# Fitting a Minibinder to an MqsR Family Toxin, One Substitution at a Time

Target, the type II toxin-antitoxin system MqsR family toxin from Bacillaceae (possibly one domain of it): MNVASRQQINSILLKIKESIQHERGKNFIFKNRDKNKATLTKLGWLPSHVKQEILTLTYKNYSKGPEQNKSSSGNSKGSVWTFGKKIEGLDIYIKLHVIPFGVTQCVCISFHEEDEEEEKLTFPYADEN

Starting minibinder, 68 residues: MKAELLEKKKIKGYIVESSRLGRRVHVSVYPEEEYKDDVMVEPKYKFWVPLSENWKEDVKKKALRAIQ

Predicted starting complex, target first:
Amino acid sequence: MNVASRQQINSILLKIKESIQHERGKNFIFKNRDKNKATLTKLGWLPSHVKQEILTLTYKNYSKGPEQNKSSSGNSKGSVWTFGKKIEGLDIYIKLHVIPFGVTQCVCISFHEEDEEEEKLTFPYADEN
Amino acid sequence: MKAELLEKKKIKGYIVESSRLGRRVHVSVYPEEEYKDDVMVEPKYKFWVPLSENWKEDVKKKALRAIQ
């Protein structure tokens, strides 16, 4: 069971946020998946709102990763990181594929309500006291 | 939860995408040159109409008004 250190999580979050901020987010790609679309529709959000929300993530939102990206239809380089955040009463599942080749590219695979099809989110660092 | 894609059509150089979520038909309107199928891009116009027997005409009317 690989739980990333706080330092690893903070490092990956900086790279994710850079991909959103650099050149108006050209290195940040948000996948058009049915669950993602449904969640944005329910929240009344635009894709730009999702980018802003991801900029607020901290290590306390970390759930899982680094993991290998499944290669059936995607890029196998880099690592996959799972985060969670409660937004307007919804438990939002966030999965990001971070590809550090050259300029960092980030693909938001998932930004949608947690459901029974995904593993339940756990938060190793949320209750640090 | 999923939004059900109902229709995607081209009107006057725009892609008009209609999806059902519950009792509403949510519509996103994109300039054709900015539209990408597998990447979520910012719509230029966004609105909804009630899910009714006339939803297609309701969508067309509101989309044409927005595009003007």

The site on the target is compact. A strand offers Ile29 and Phe30, a loop adds Lys31 and Asn32, and a helix follows with Asp34, Asn36, Lys37, Ala38, Leu40, Thr41 and Lys42. Beyond it, Gly44, Trp45 and Leu46 form another loop, and Pro47 and Ser48 begin the next helix. It is a greasy surface edged with lysines.

The starting binder meets it mostly through one loop. Binder Met40 sits at the center, against target Phe30, Asn32, Asn36, Lys37, Leu40 and Pro47, and its backbone pairs with that of Phe30. Binder Val39 rests on Ile29, and binder Pro43 on Leu46. The side chain of binder Glu42 hydrogen-bonds to Ser48, while binder Glu17, on a strand, forms a salt bridge with Lys37.

Every structure and every binding outcome here is computed, and none has been measured. Each design is compared with the template, the best design so far.

## L5F

Q: What happens when Leu5, on the binder's first strand, becomes the larger, aromatic Phe?

A: Predicted binding is essentially unchanged with L5F, so the template stays as it is. Neither Leu5 nor Phe5 holds a steady contact with the target. Nearby, binder Met1 gains a backbone hydrogen bond to target Lys42, and binder Ala3 also touches target Thr41. A bigger side chain that reaches nothing probably has little to offer.

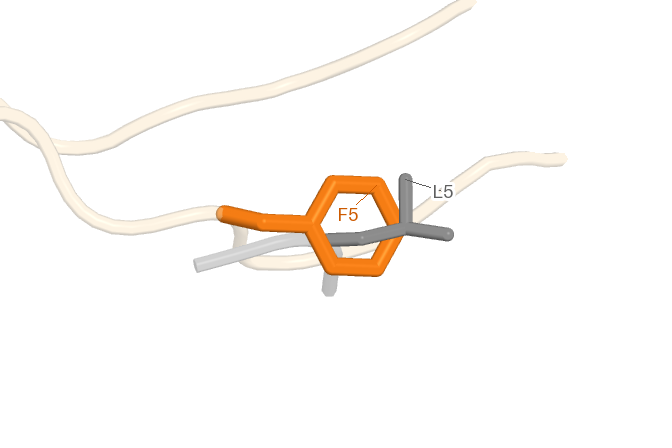
L5F on the binder, with the old side chain in gray and the new one in orange; no target residue (blue in these views) is close enough to be drawn. Each close-up shows one of several predicted models, with close polar atoms joined by dashes; a bond that most other predictions lack is treated as absent in the text.

## D37E

Q: Does lengthening an acidic side chain in the binder's main contact loop, with D37E, matter?

A: Hardly: predicted affinity is about the same, and the template is kept. Before and after, the backbone of binder residue 37 hydrogen-bonds to target Asn32. Because the backbone makes that bond and the charge is conserved, the extra length is probably of little consequence.

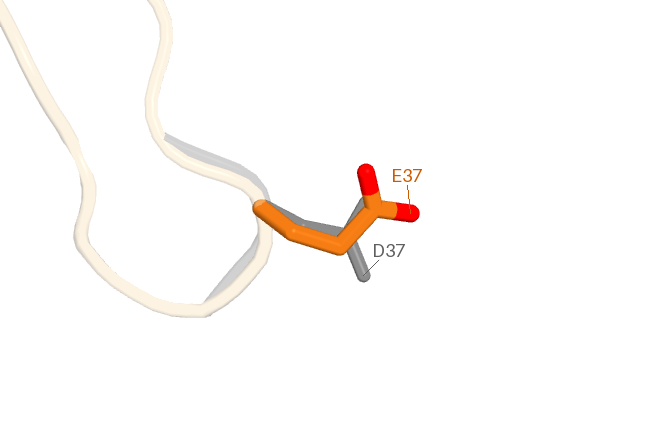
D37E on the binder, with no target residue close enough to be drawn.

## L21K + V39T + M40I + E42R

Q: How does the binder fare with four substitutions at once, L21K on a strand and V39T, M40I and E42R in the loop?

A: This design is computed to be very unfavorable, and the template stands. The model finds no reliable placement for it, so its new contacts cannot be read. In the template, binder Leu21 lies on target Thr41 and Lys42, Val39 on Ile29, Met40 on the central patch, and Glu42 bonds to Ser48. Putting a lysine beside target Lys42 likely adds repulsion, but the four effects cannot be separated.

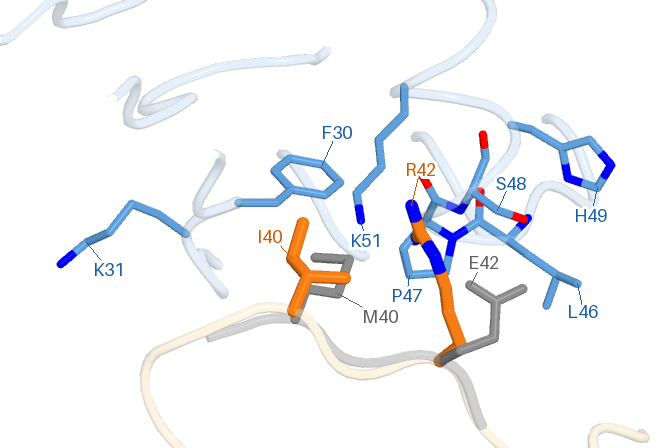
M40I and E42R laid onto the earlier design's pose, near target Phe30, Lys31, Leu46, Pro47 and Ser48.

## A3T + H26Q + V39Q + P43L

Q: Can the edges of the interface take A3T, H26Q, V39Q and P43L together?

A: Predicted affinity is far lower, and none of the four is carried forward. Again the modelled complex is too uncertain to show new contacts. The template's Ala3 touches target Ala38, His26 touches Thr41, Val39 covers Ile29 and Pro43 covers Leu46. Polar glutamine is a likely poor match for greasy Ile29, though this design does not isolate that change.

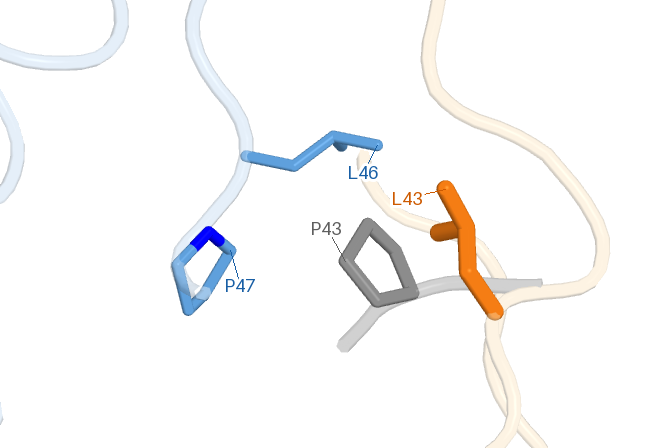
P43L laid onto the earlier design's pose, beside target Leu46 and Pro47.

## E42L

Q: What if the loop's Glu42 gives up its charge for a greasy side chain, as E42L?

A: This single substitution is predicted to impair binding severely, and the template is retained. Glu42 rests on target Leu46 and its side chain hydrogen-bonds to both the backbone and the side chain of Ser48. No dependable pose emerges for Leu42. Leucine could suit Leu46, but it cannot make hydrogen bonds through its side chain, which probably explains the loss.

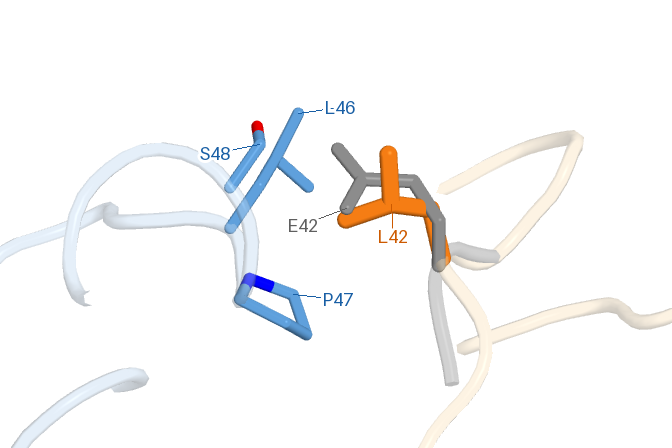
E42L laid onto the earlier design's pose, with target Leu46, Pro47 and Ser48.

## M40R

Q: Could the central Met40 be exchanged for a long, charged side chain, M40R?

A: Predicted binding is greatly reduced, so Met40 stays. Methionine covers target Phe30, Leu40 and Pro47 and also lies against Asn32, Asn36 and Lys37. With arginine, the model no longer places the binder with confidence. A positive charge in a largely greasy spot beside target Lys37 is a plausible cause.

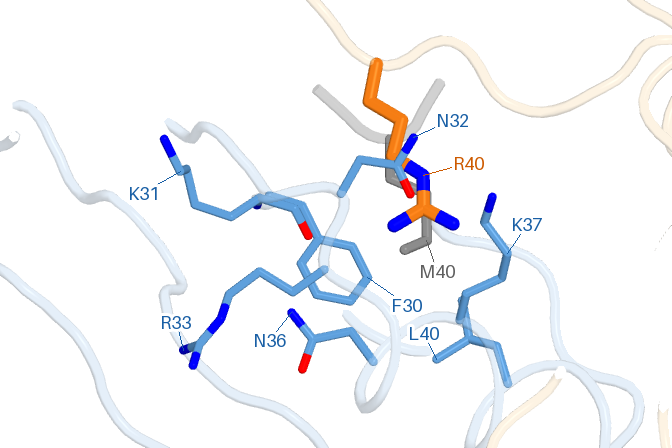
M40R laid onto the earlier design's pose, surrounded by target Phe30, Asn32, Asn36, Lys37 and Leu40.

## M1E + L5F + K46R + K60R

Q: What do M1E, L5F, K46R and K60R do as a set, spread from the first residue to the helix?

A: Together they are predicted to improve binding, and all four enter the template. Lys46 had hydrogen-bonded to the backbone of target Trp45; Arg46 bonds instead to the backbone of Gly44 and also lies on Leu46. Glu1 bonds to target Lys42 through its backbone, not its acidic group. Phe5 and Arg60 make no steady contact. Elsewhere, binder Ala3 gains Thr41 while Leu21 loses it. Arginine's larger side chain may help at 46, but no single change can claim the gain.

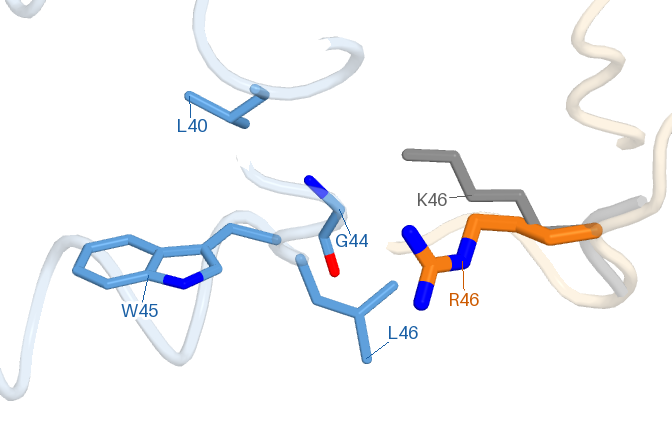
K46R on the binder, near target Leu40, Gly44, Trp45 and Leu46.

## E17G

Q: What does the second strand lose or gain when Glu17 is cut back to glycine, E17G?

A: Predicted affinity is far lower, and Glu17 is kept. In the template it forms a salt bridge with target Lys37. Glycine has no side chain to answer that charge, the likely reason the modelled complex becomes unreliable.

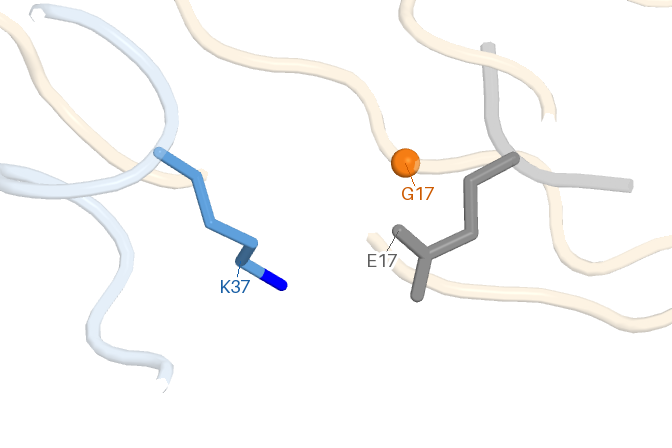
E17G on the binder, facing target Lys37.

## E17D + M40L + R46L + W48Y

Q: Are closer relatives tolerated at two positions, with E17D and M40L, alongside R46L and W48Y?

A: The combination is computed to be very unfavorable, and the template is unchanged. Asp17 still forms the salt bridge with target Lys37. Leu40 keeps its backbone pairing with Phe30 but no longer touches Lys37, Leu40 or Pro47 of the target. Leu46 has lost the hydrogen bond to Gly44 and most of its contact with target Leu46. Position 48 reaches nothing either way, and binder Leu21 regains Thr41. The thinner contacts at 40 and 46 probably contribute, in shares that cannot be assigned.

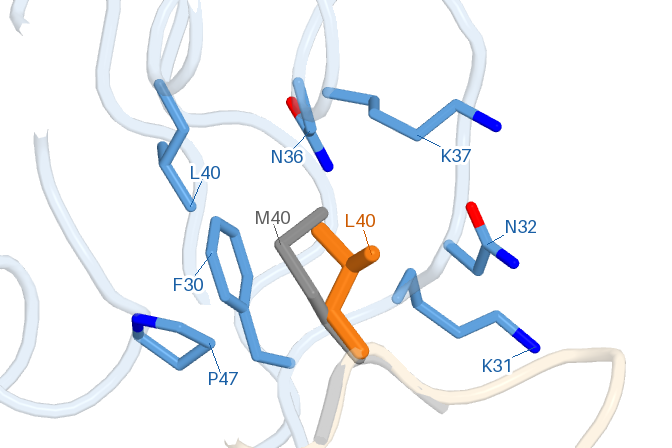
M40L on the binder, with target Phe30, Asn32, Asn36, Lys37, Leu40 and Pro47.

## E42P

Q: Would a rigid proline, E42P, serve in place of the loop's glutamate?

A: Predicted binding is reduced, plainly though not drastically, and Glu42 remains. Pro42 gives up the contact with target Leu46 and both hydrogen bonds to Ser48, leaving only a passing touch on Pro47. The backbone of binder Lys36 gains a hydrogen bond to target Asn32, which apparently does not compensate. Proline's side chain has no polar group to offer Ser48, a likely cost.

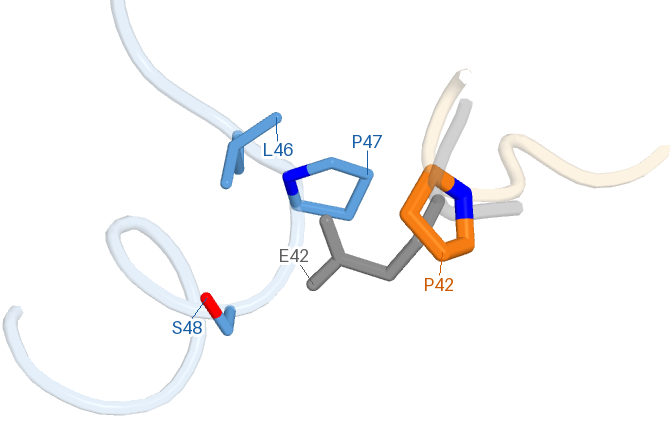
E42P on the binder, next to target Leu46, Pro47 and Ser48.

## E42L, on the current template

Q: Does E42L behave differently now that the template carries M1E, L5F, K46R and K60R?

A: No, predicted affinity is again far lower, and Glu42 stays. The same contacts are at stake, namely target Leu46 and the two hydrogen bonds to Ser48, and once more no trustworthy pose appears. The lost hydrogen bonds remain the likeliest explanation.

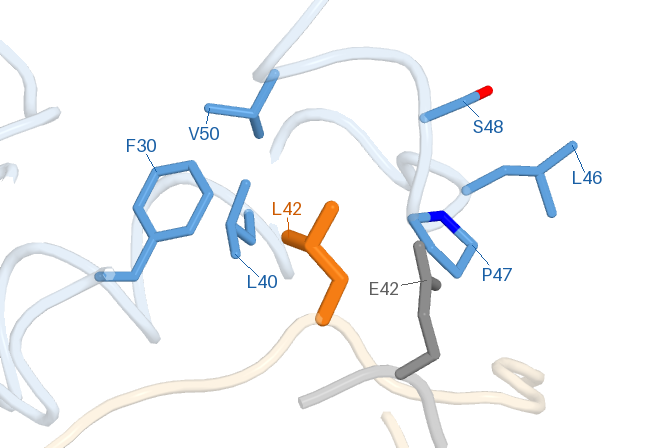
E42L on the current template, with target Leu46, Pro47 and Ser48 among the residues drawn.

## W48Q

Q: What follows from trading a large aromatic on strand 4 for a polar side chain, W48Q?

A: W48Q is computed to be favorable, and it joins the template. The contacts do not explain why. Neither Trp48 nor Gln48 steadily touches the target, and binder Leu21 even loses its contact with target Lys42.

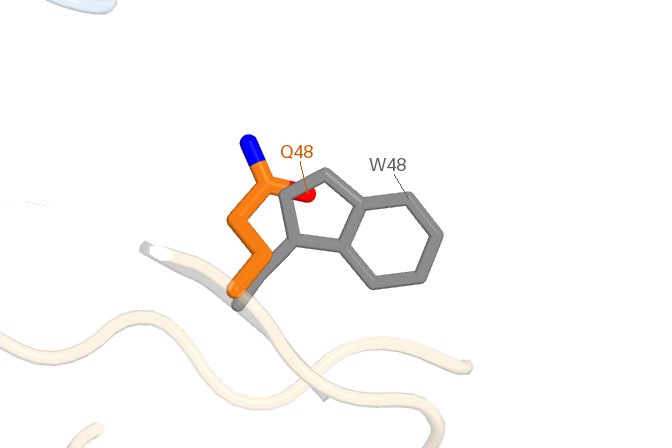
W48Q on the binder, with no target residue close enough to be drawn.

## A3M

Q: Can the small Ala3, near the start of the binder, grow into methionine, A3M?

A: Predicted affinity is lower, and Ala3 is kept. Met3 actually touches more, adding target Lys37 to Ala38 and Thr41, and binder Arg46 gains a hydrogen bond to the backbone of Trp45. However, the backbone bond from binder Glu1 to target Lys42 disappears. The bulkier side chain may disturb its neighbors, though the contacts alone do not settle it.

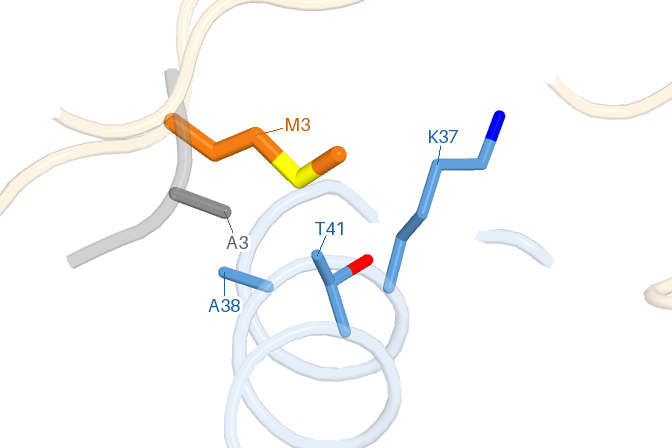
A3M on the binder, against target Lys37, Ala38 and Thr41.

## D37R + D38E + M40T + R46I

Q: How do D37R, D38E and M40T in the loop, plus R46I on strand 4, work together?

A: Predicted binding is greatly reduced, and nothing is carried over. No firm pose is available for the new side chains. The template has backbone hydrogen bonds from Asp37 and Asp38 to target Asn32, Met40 on the central patch, and Arg46 on Leu46. Threonine is probably too small to replace Met40's broad coverage, but the design does not separate its effect from the others.

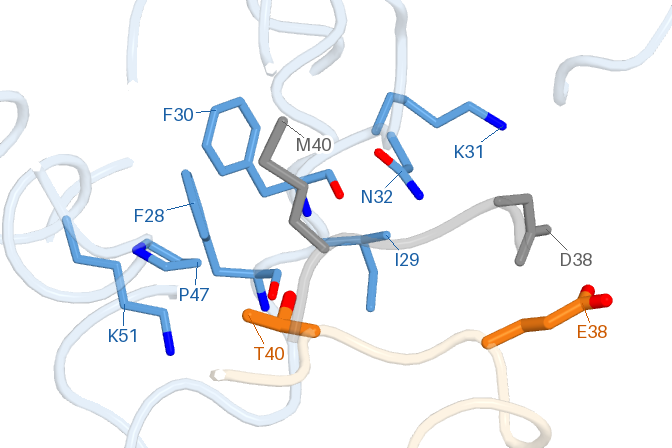
D38E and M40T laid onto the earlier design's pose, near target Ile29, Phe30, Lys31, Asn32 and Pro47.

## A3S + E17Y + V39I + P43A

Q: Do A3S, E17Y, V39I and P43A, some of them modest changes, suit the site together?

A: The set is predicted to impair binding severely, and the template holds. The model loses confidence in the complex. Tyr17 lacks the negative charge that pairs with target Lys37, a likely contributor given how E17G fared alone. The shares of Ser3, Ile39 and Ala43 remain unknown.

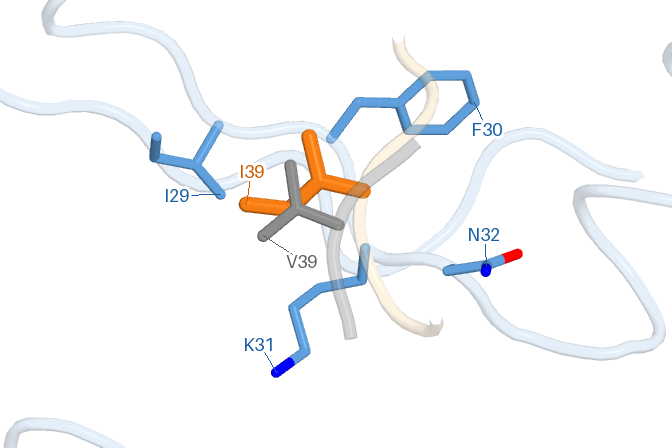
V39I laid onto the earlier design's pose, by target Ile29, Phe30, Lys31 and Asn32.

## S19I

Q: What does a greasy side chain bring to the second strand, in S19I?

A: Predicted binding is improved, and S19I is added to the template. Ser19 had no steady contact, whereas Ile19 lies against target Lys37. Phe5 now touches target Asp34, Lys37 and Ala38, while binder Ala3 lets go of Thr41. Isoleucine probably covers the carbon chain of Lys37 in a way small, polar serine cannot.

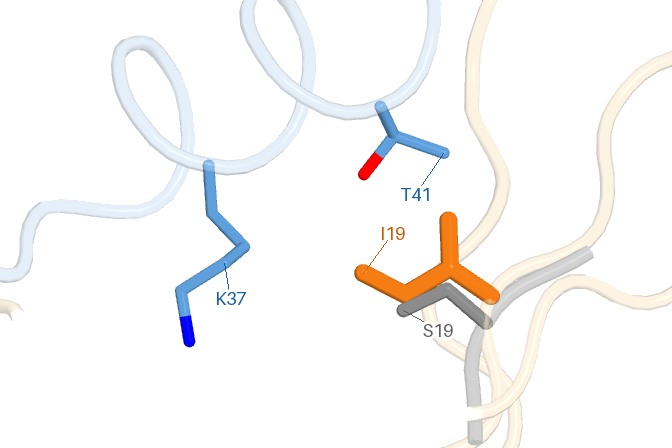
S19I on the binder, with target Lys37 and Thr41.

## The best design

The last template is the best design overall, with predicted affinity far higher than the start's. It carries M1E, L5F, S19I, K46R, W48Q and K60R: EKAEFLEKKKIKGYIVESIRLGRRVHVSVYPEEEYKDDVMVEPKYRFQVPLSENWKEDVRKKALRAIQ

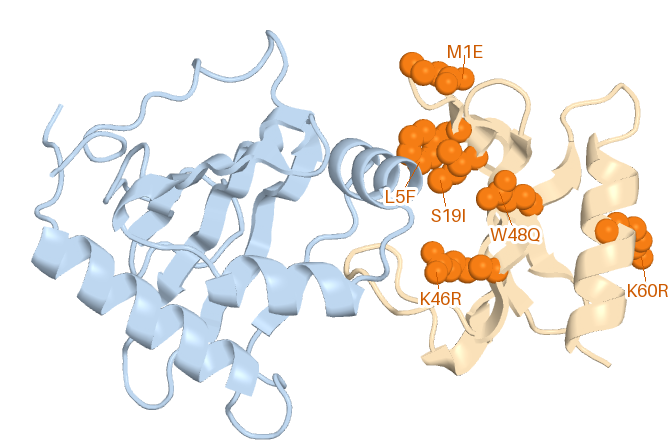
The whole final complex, with the target in pale blue, the binder in pale orange, and the side chains that differ from the start as orange spheres.

## What this target wants from a binder

The predictions favor a long, flexible, greasy side chain at binder position 40, over target Phe30, Leu40 and Pro47. Arginine alone fails there, and isoleucine, leucine and threonine appear only in failing groups. At 42 they favor glutamate, which can both bond to Ser48 and rest on Leu46; leucine and proline each cost affinity.

At 17, an acid that pairs with target Lys37 is favored. Glycine is costly, while aspartate keeps the salt bridge but was tried only within a failing group. Next to it, isoleucine at 19 is favored for covering the same lysine, and Phe5 reaches the site in that final context, having made no difference alone at the start.

Position 3 appears to prefer a small side chain: methionine lowers predicted affinity, though serine and threonine were never tested alone. Val39 and Pro43 fit greasy Ile29 and Leu46, but their replacements came only in groups, so their individual worth is uncertain. The same caution covers arginine at 46, part of a favorable set. At 37, aspartate and glutamate look interchangeable, since the backbone makes the contact.

What the predictions advise against is losing the acids at 17 and 42 or placing positive charge at 40. Position 48 is a reminder that a residue without target contacts can still matter: glutamine is favored over tryptophan there, for reasons the contacts do not show.